# Reshaping a minibinder's interface with a phage-related protein

The target is a phage-related protein from bacteria.

Target sequence: MLLVEEILNPLFNKTDYEGTGVFHMIKEKSCMPMNIYLVEQTSLTTPLYDFLGSISDKLRLAIFNKFTSYQTHGDVYHCKHLKMLNARIWKYKGAIFKLRVDSGKESARVLFIKHNNDLVILHAFLKSTRKTPKKDAHQAIAVLQQIDELNKLSWSI

Starting minibinder sequence: MSEREEERRERFQRRLIGDLAFDLWKAARKRPKFREAFRRLLRAFGVPEPGGDDERFRRALREAAGDELFREIFKMILRKFMEE

In silico complex, binder last:
């Protein structure tokens, strides 16, 4: 639509619009199947949202952009920054992904699962050591064990 | 899902996306083409540029974030911003 093109024009050249299907992408995204959720642990707080408020703007944007990229591709794409929280070492049932997101001097770790073809973020923290802290691993596992009983708040756009 | 849960999820989504839009506006301060694209987005959705009242601006962005087209355009701006 011309409105979308007019808004995005400063960022793209006109050849990109004609050849790229920017408008087509917008229409297709309105039917996105994958949702991203955060877990509400109390009626008053969402600890992940509080964490996101405590970090820099750039790191917060980087985290959000990474998950929206997963939504665009329709699945979680493996890379060197995406690993698994070892189930044998941490003695849990399931598959918790561990994603590193860097921005400048800050580095975050985001622990999430794939649940019913959606992504559910269980826990996030700032990196202070090379190993996953016991507190953070146990927190993510505790949320996983209660996942069907917890309210999930959509992060999807 | 109950109607109360649906409303809570929608309210949270608006708050999250609106706050992220506010973050991008600030982060694009020294990036003129991103500021211009964002300015056009604001105009298209009736969001006035901040006149020094950041809280009023944040609330307006949260309200605009309820619109699916706003969210899609914001996401495209953000992706391009993160590539550069």
């Amino acid at each position: 639509m011309l409105l979308v093109e007019e808004i995005l024009n400063p960022l793209f050249n006109k050849t990109d619009y004609e050849g790229t299907g920017v408008f087509h992408m917008i229409k297709e995204k309105s039917c996105m199947p994958m949702n991203i959720y955060l877990v509400e642990q109390t009626s008053l707080t969402t600890p992940l949202y509080d964490f996101l408020g405590s970090i820099s703007d750039k790191l917060r944007l980087a985290i959000f952009n990474k998950f929206t990229s997963y939504q665009t591709h329709g699945d979680v794409y493996h890379c060197k920054h995406l690993k698994m929280l070892n189930a044998r070492i941490w003695k849990y049932k399931g598959a918790i992904f561990k994603l590193r997101v860097d921005s400048g001097k800050e580095s975050a770790r985001v622990l999430f699962i794939k649940h019913n073809n959606d992504l559910v973020i269980l826990h996030a923290f700032l990196k202070s050591t090379r190993k996953t802290p016991k507190k953070d691993a146990h927190q993510a596992i505790a949320v996983l064990q209660q996942i069907d009983e917890l309210n999930k708040l959509s992060w999807s756009i | 899902m109950s109607e109360r849960e649906e409303e809570r999820r929608e309210r949270f989504q608006r708050r999250l996306i609106g706050d992220l839009a506010f973050d991008l506006w600030k982060a694009a301060r020294k990036r003129p083409k991103f500021r211009e694209a964002f300015r056009r987005l604001l105009r298209a959705f009736g969001v006035p540029e901040p006149g020094g009242d950041d809280e009023r601006f944040r609330r307006a962005l949260r309200e605009a974030a309820g619109d699916e087209l706003f969210r899609e355009i914001f996401k495209m701006i953000l992706r391009k911003f993160m590539e550069e």

Every structure and binding effect described here is a computational prediction, not a measurement.

## Binder helices 4 and 1

Round 1 changes K to R at position 75 and M to I at position 76. As a result, predicted affinity decreases. In the starting binder, K75 lies against target K29, T68 and I157, while M76 nestles among target L8, V22 and I26. The variant cannot be placed reliably on the target, so its contacts are unknown. The starting design remains the running best.

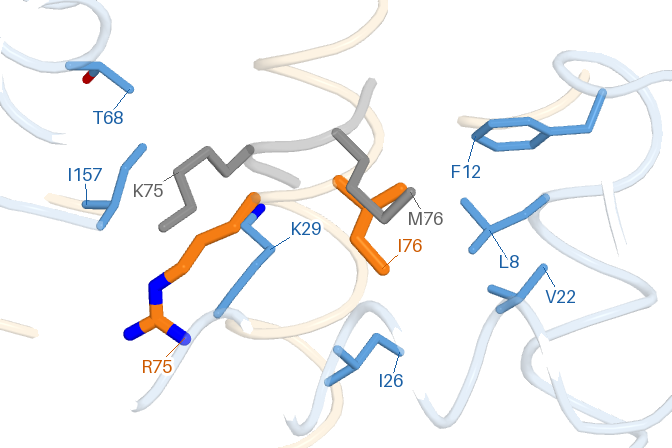
K to R at position 75 and M to I at position 76 near target L8, I26, K29 and I157, with old side chains gray, new ones orange and target residues blue. Each close-up shows one of several predicted models, with close polar atoms joined by dashes; the discussion ignores those that don't recur across predictions.

Round 2 tries K to R at position 75 alone, and this variant is predicted to bind the target far worse. Again, no dependable arrangement emerges. Arginine keeps lysine's charge, so its broader tip may be a poor fit beside target K29. The substitution is dropped.

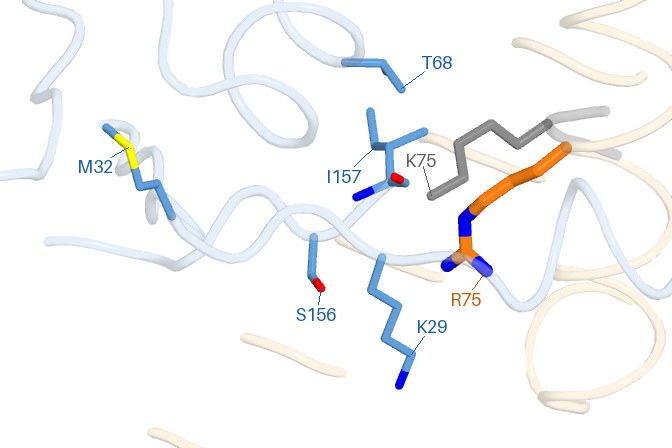
K to R at position 75, with target K29, T68 and I157.

Round 3 changes L to Y at position 16, on helix 1. Our calculations indicate that this disfavors complex formation. Binder L16 rests against target Y49 and W155, where a larger ring with a polar hydroxyl may be hard to accommodate. The variant's placement is too uncertain to confirm this, and leucine stays.

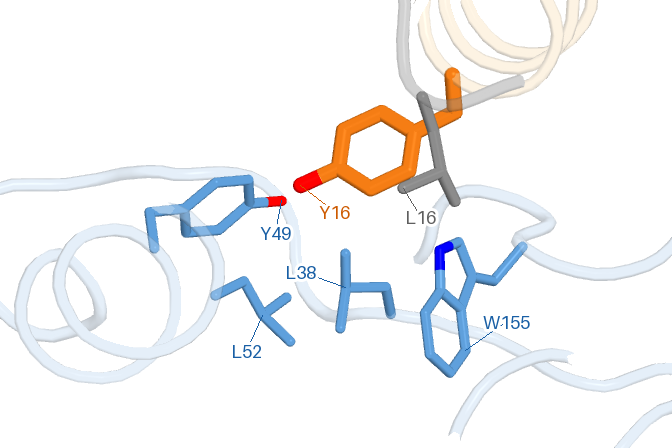
L to Y at position 16, with target L38, Y49 and W155.

Round 4 tries K to F at position 75. Honestly, the modelled mutant looks like a step backward. Phenylalanine removes the positive charge beside target K29, yet yields no trustworthy complex. Since arginine also loses, the site may need lysine's slim, flexible chain more than relief from repulsion. The starting design stands.

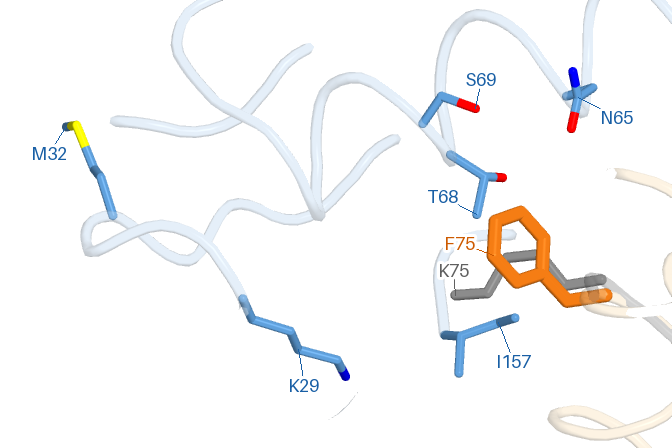
K to F at position 75, with target K29, M32, T68 and I157.

## Around target D57, R60 and Y49

Round 5 changes D to S at position 23 and R to K at position 40. Computed against the running best, the outcome is positive for binding. Binder D23 forms a salt bridge with target R60 but sits near the like charge of target D57. Neutral S23 hydrogen-bonds to both, plausibly removing repulsion while keeping a polar link. On helix 2, K40 retains the hydrogen bond to the backbone of target E6 and the contact with I7, but leaves P10.

The binder also shifts. Among other changes, its R15 gains a salt bridge with target D50, and its R58 bonds to the backbone of target G53. Neither substitution can take sole credit, and both carry forward.

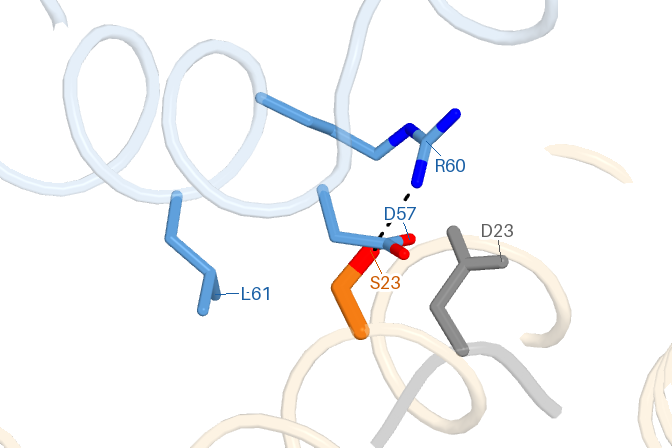
D to S at position 23, with target D57, R60 and L61.

Round 6 changes F to E at position 12 and D to L at position 19. Against the target, the variant is predicted to perform worse than the running best. Position 12 still touches target Y49 and L153, and position 19 still touches target R60. The chemistry seems less suitable, however: a charge now meets a largely nonpolar patch, and an acid disappears from beside an arginine. Neither substitution is kept.

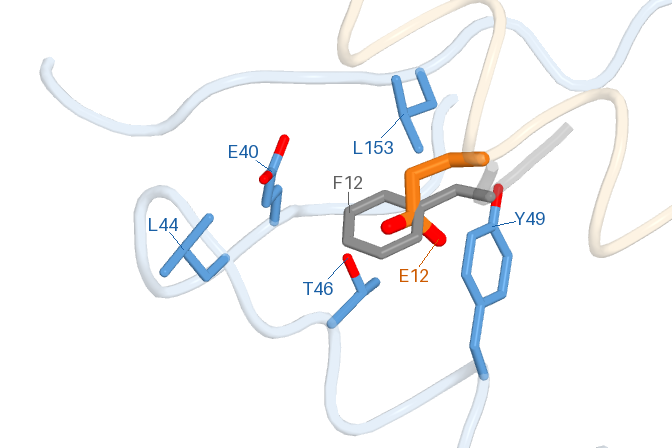
F to E at position 12, with target Y49 and L153.

## Binder helices 3, 4 and 2

Round 7 changes R to H at position 58 and R to I at position 79, and computed affinity falls as a result. Binder H58 has no lasting target contact, losing the bond to the backbone of target G53. Position 79 moves from target K29 to T68. Both arginines sit near positive target residues, but easing that repulsion apparently does not repay what is lost. The arginines stay.

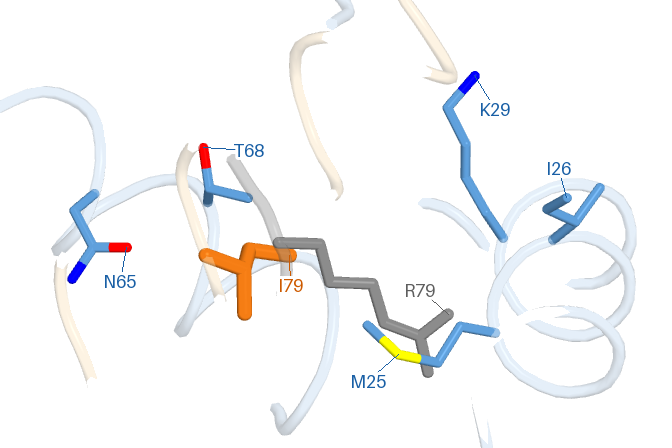
R to I at position 79, with target K29 and T68.

In round 8, the variant with M to L at position 76 is expected to bind the target less well. Methionine reaches target L8, V22 and I26, whereas leucine keeps L8 and trades the others for M25. Both are hydrophobic, so shape probably matters, with the unbranched chain fitting this pocket better. M76 is retained.

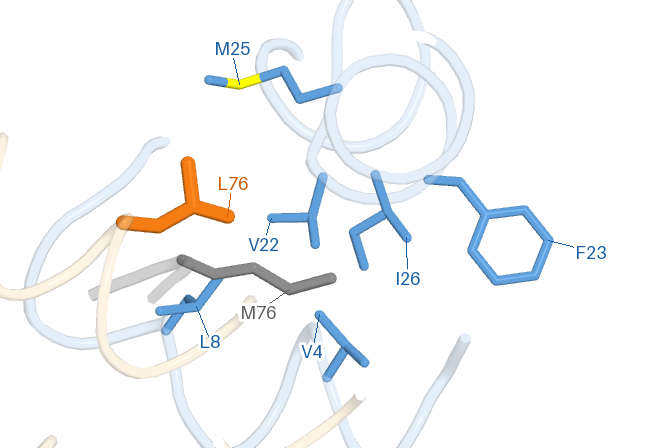
M to L at position 76, with target L8, V22, M25 and I26.

Round 9 changes K to V at position 40, which our calculations indicate strongly disfavors complex formation. Binder K40 lies along target I7 and bonds to the backbone of target E6. Valine's short side chain cannot donate a hydrogen bond and suits a helix less well. Either could matter, but there is no reliable structure to check. Lysine stays.

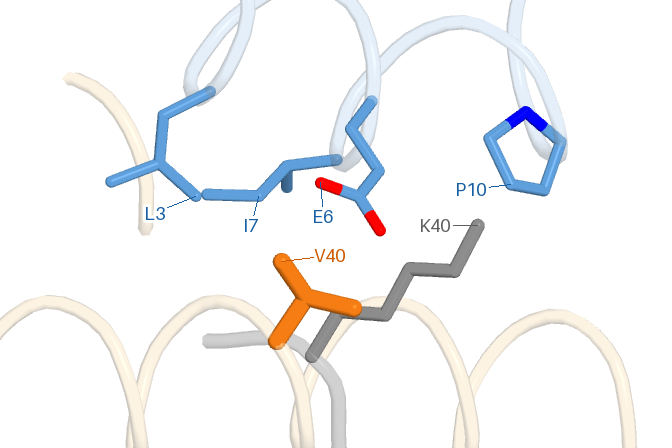
K to V at position 40, with target E6, I7 and P10.

## The target helix from D57 to N65

Round 10 pairs S to V at position 23 with I to F at position 77. Frankly, the prediction looks like a large step backward. Valine lacks the hydroxyl that suits binder S23 to target D57 and R60, and phenylalanine may crowd target L8 and L11, which I77 contacts. With no credible placement for the variant, these remain guesses. Both substitutions are discarded.

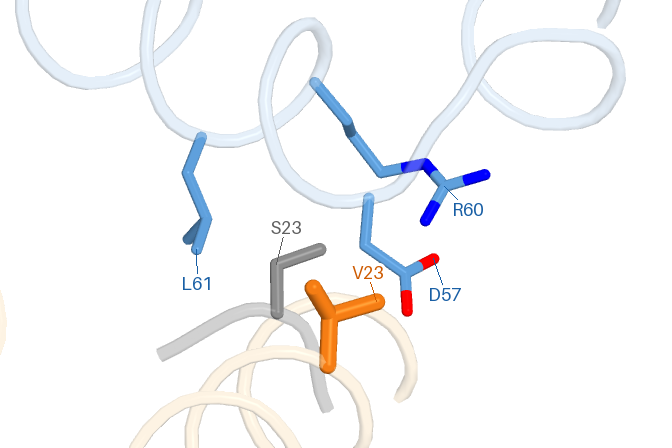
S to V at position 23, with target D57, R60 and L61.

Round 11 changes R to M at position 11 and M to N at position 82. Relative to the running best, the computed outcome is negative for binding. Binder position 11 has no persistent target contact before or after. N82 adds a hydrogen bond to target N65, but elsewhere the binder loses its salt bridge to target D50 and its bond to G53. A local gain seems to be outweighed by distant losses, and the pair is dropped.

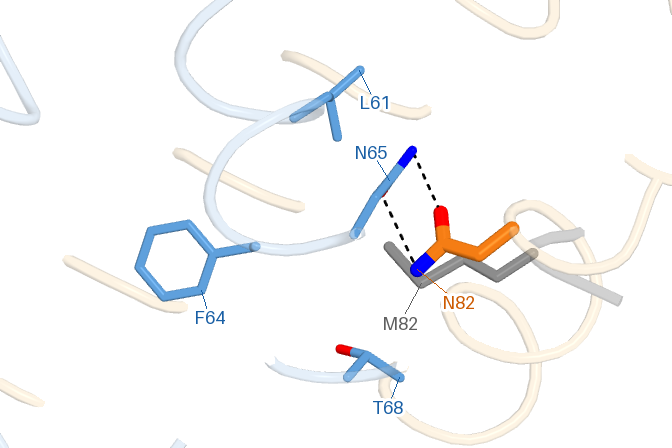
M to N at position 82, with target L61, F64 and N65.

Round 12 changes S to N at position 23 and L to R at position 24. In the calculations, this variant performs far worse against the target than the running best, and its binding position is unresolved. Asparagine may not reproduce serine's hydrogen-bond geometry. Binder L24 only grazes target L61, but arginine would bring a bulky charge toward that nonpolar residue. Neither substitution survives.

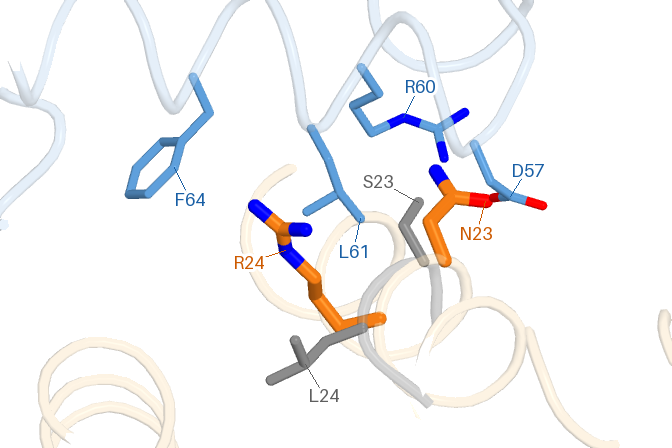
S to N at position 23 and L to R at position 24, with the variant overlaid on the earlier design's pose near target D57, R60 and L61.

## The target surface from E40 to D50

Round 13 changes R to K at position 8 and R to T at position 15. With these substitutions, predicted affinity holds. Binder K8 preserves the salt bridge with target E40 and touches L153, while T15 loses the bridge to target D50 and only brushes Y49. Binder L16 and D19 pick up contacts with target Y49, which may compensate. The running best is unchanged.

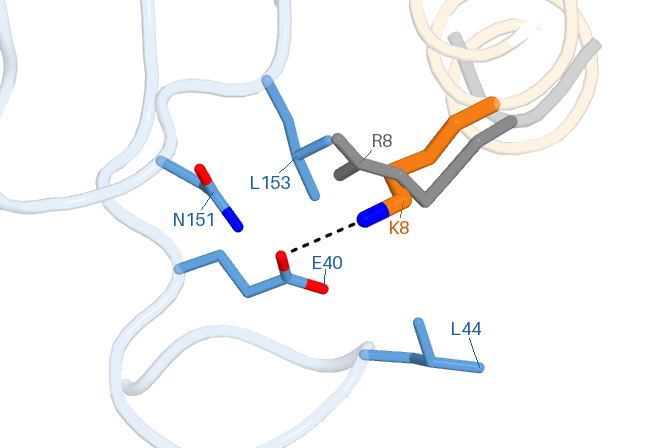
R to K at position 8, with the old binder overlaid on the new pose near target E40 and L153.

Round 14 changes F to M at position 12 and E to A at position 36, and the variant is predicted to bind the target better. Binder M12 keeps target Y49 and exchanges L153 for T46, while A36 keeps the contact with target P10. Binder R8 also gains a bond to the backbone of target T42, and binder L16 settles against target Y49. Flexible methionine may seat helix 1 better, and alanine may stabilize helix 2, but their effects are not separated. Both join the running best.

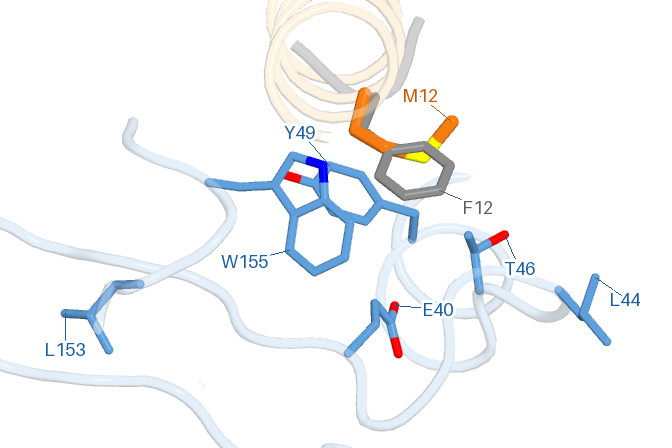
F to M at position 12, with target T46, Y49 and L153.

Round 15 changes R to N at position 8. Our calculations indicate that this favors complex formation. Arginine bonds to the backbone of target T42 and leans on S43, whereas asparagine bonds to the backbone of target Q41. Nearby, binder R9 gains a salt bridge with target E40, and binder R15 a hydrogen bond to target T46. The shorter, neutral side chain may hold this loop while letting its neighbors engage. N8 carries forward.

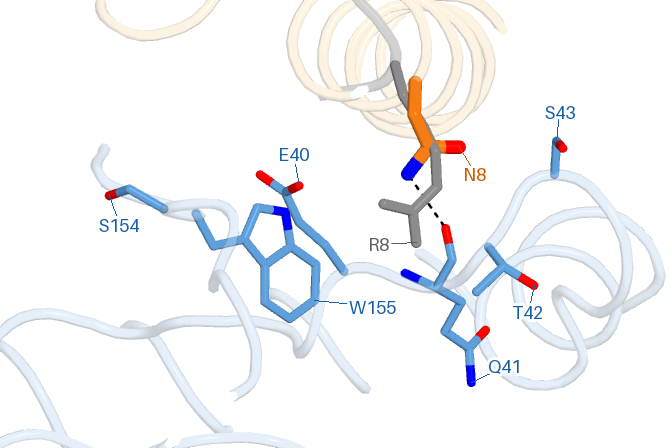
R to N at position 8, with target E40, Q41, T42 and S43.

## The target's first helix and its Y49 patch

Round 16 changes K to I at position 40 and L to F at position 41. Honestly, the modelled mutant looks like a major setback. Binder I40 touches only target P10, giving up I7 and the backbone bond to E6, and binder F41 loses its hold on target I7. The binder shifts, and its F34 and A36 disengage too. The loss echoes valine at position 40, although phenylalanine may share the blame. Both substitutions are rejected.

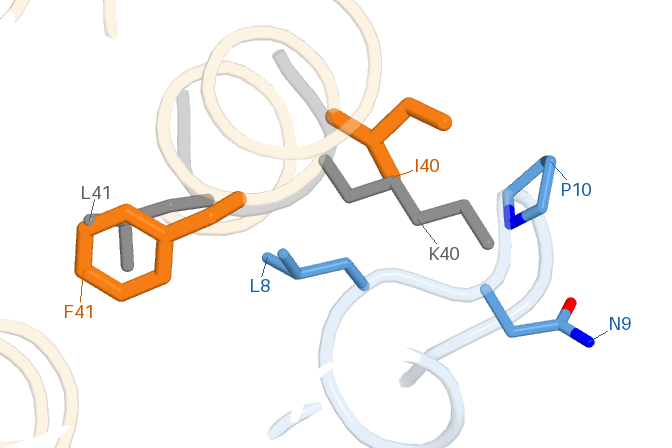
K to I at position 40 and L to F at position 41, with the old binder overlaid on the new pose near target L8, N9 and P10.

Round 17 changes R to Y at position 15 and K to I at position 80. Computed against the running best, the outcome is strongly negative for binding. Binder R15 bonds to target T46 and the Y49 backbone and pairs with D50, while K80 lies against target L11 and F12. Tyrosine cannot supply that salt bridge, a plausible cost, though the variant's structure is too uncertain to show what happens. The running best stands.

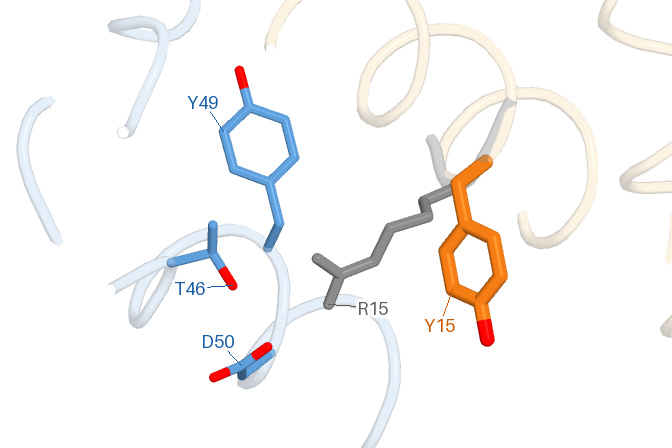
R to Y at position 15, with the variant overlaid on the earlier design's pose near target T46, Y49 and D50.

Round 18 changes M to A at position 12 and L to Y at position 69. Against the target, the variant is predicted to perform far worse than the running best. Binder A12 keeps target Y49 but loses T46, and N8 loses its bond to target Q41. Where binder L69 only skims target L3 and V4, Y69 contacts target M1 and I26, and binder M76 parts from I26. Alanine may be too small, or tyrosine may displace M76. Neither is adopted.

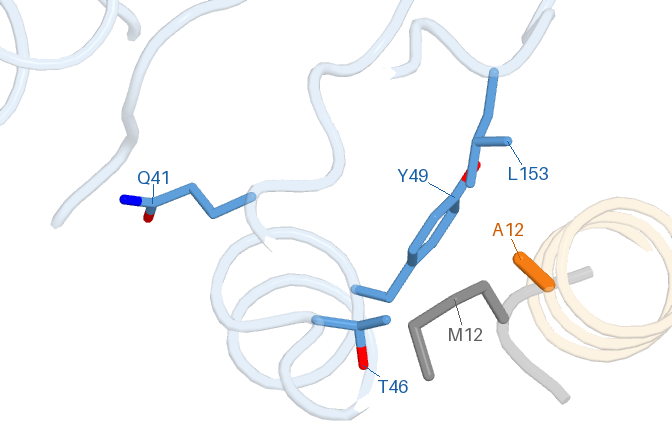
M to A at position 12, with target Q41, T46 and Y49.

## The whole interface

The overall best design comes from round 15 and is predicted to bind far better than the start. It carries R to N at position 8, F to M at position 12, D to S at position 23, E to A at position 36 and R to K at position 40.

Final sequence: MSEREEENRERMQRRLIGDLAFSLWKAARKRPKFRAAFRKLLRAFGVPEPGGDDERFRRALREAAGDELFREIFKMILRKFMEE

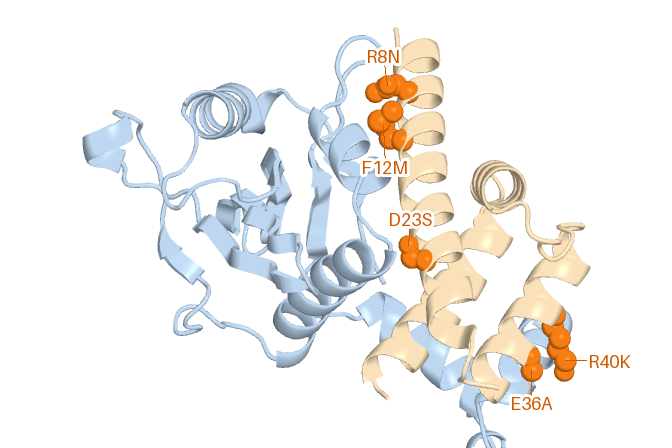
The final complex, with the target pale blue, the binder pale orange and side chains that differ from the start as orange spheres.

Along binder helix 1, the predictions favor closely matched polar groups: asparagine at 8 for the backbone of target Q41, arginine at 9 for target E40, and small, neutral serine at 23 for target D57 and R60. Arginine at 15 pairs with target D50, although a variant with threonine there holds level. Among these polar contacts, methionine at 12 and leucine at 16 cover target T46, Y49, L38 and W155.

On helix 2, they favor a long hydrogen-bond donor at 40 for the backbone of target E6, with alanine at 36 and leucine at 41 against target P10 and I7. On helix 4, they favor lysine at 75 beside target I157, with methionine at 76 and isoleucine at 77 against the nonpolar patch of target L8, L11 and I26.

The clearest things to avoid, each predicted to weaken binding on its own, are tyrosine at 16, valine at 40, arginine or phenylalanine at 75, and leucine at 76. The preferences at 12, 23 and 36 rest only on paired substitutions, so the predictions argue more tentatively against an acidic or tiny side chain at 12 and against replacing serine at 23 with something larger.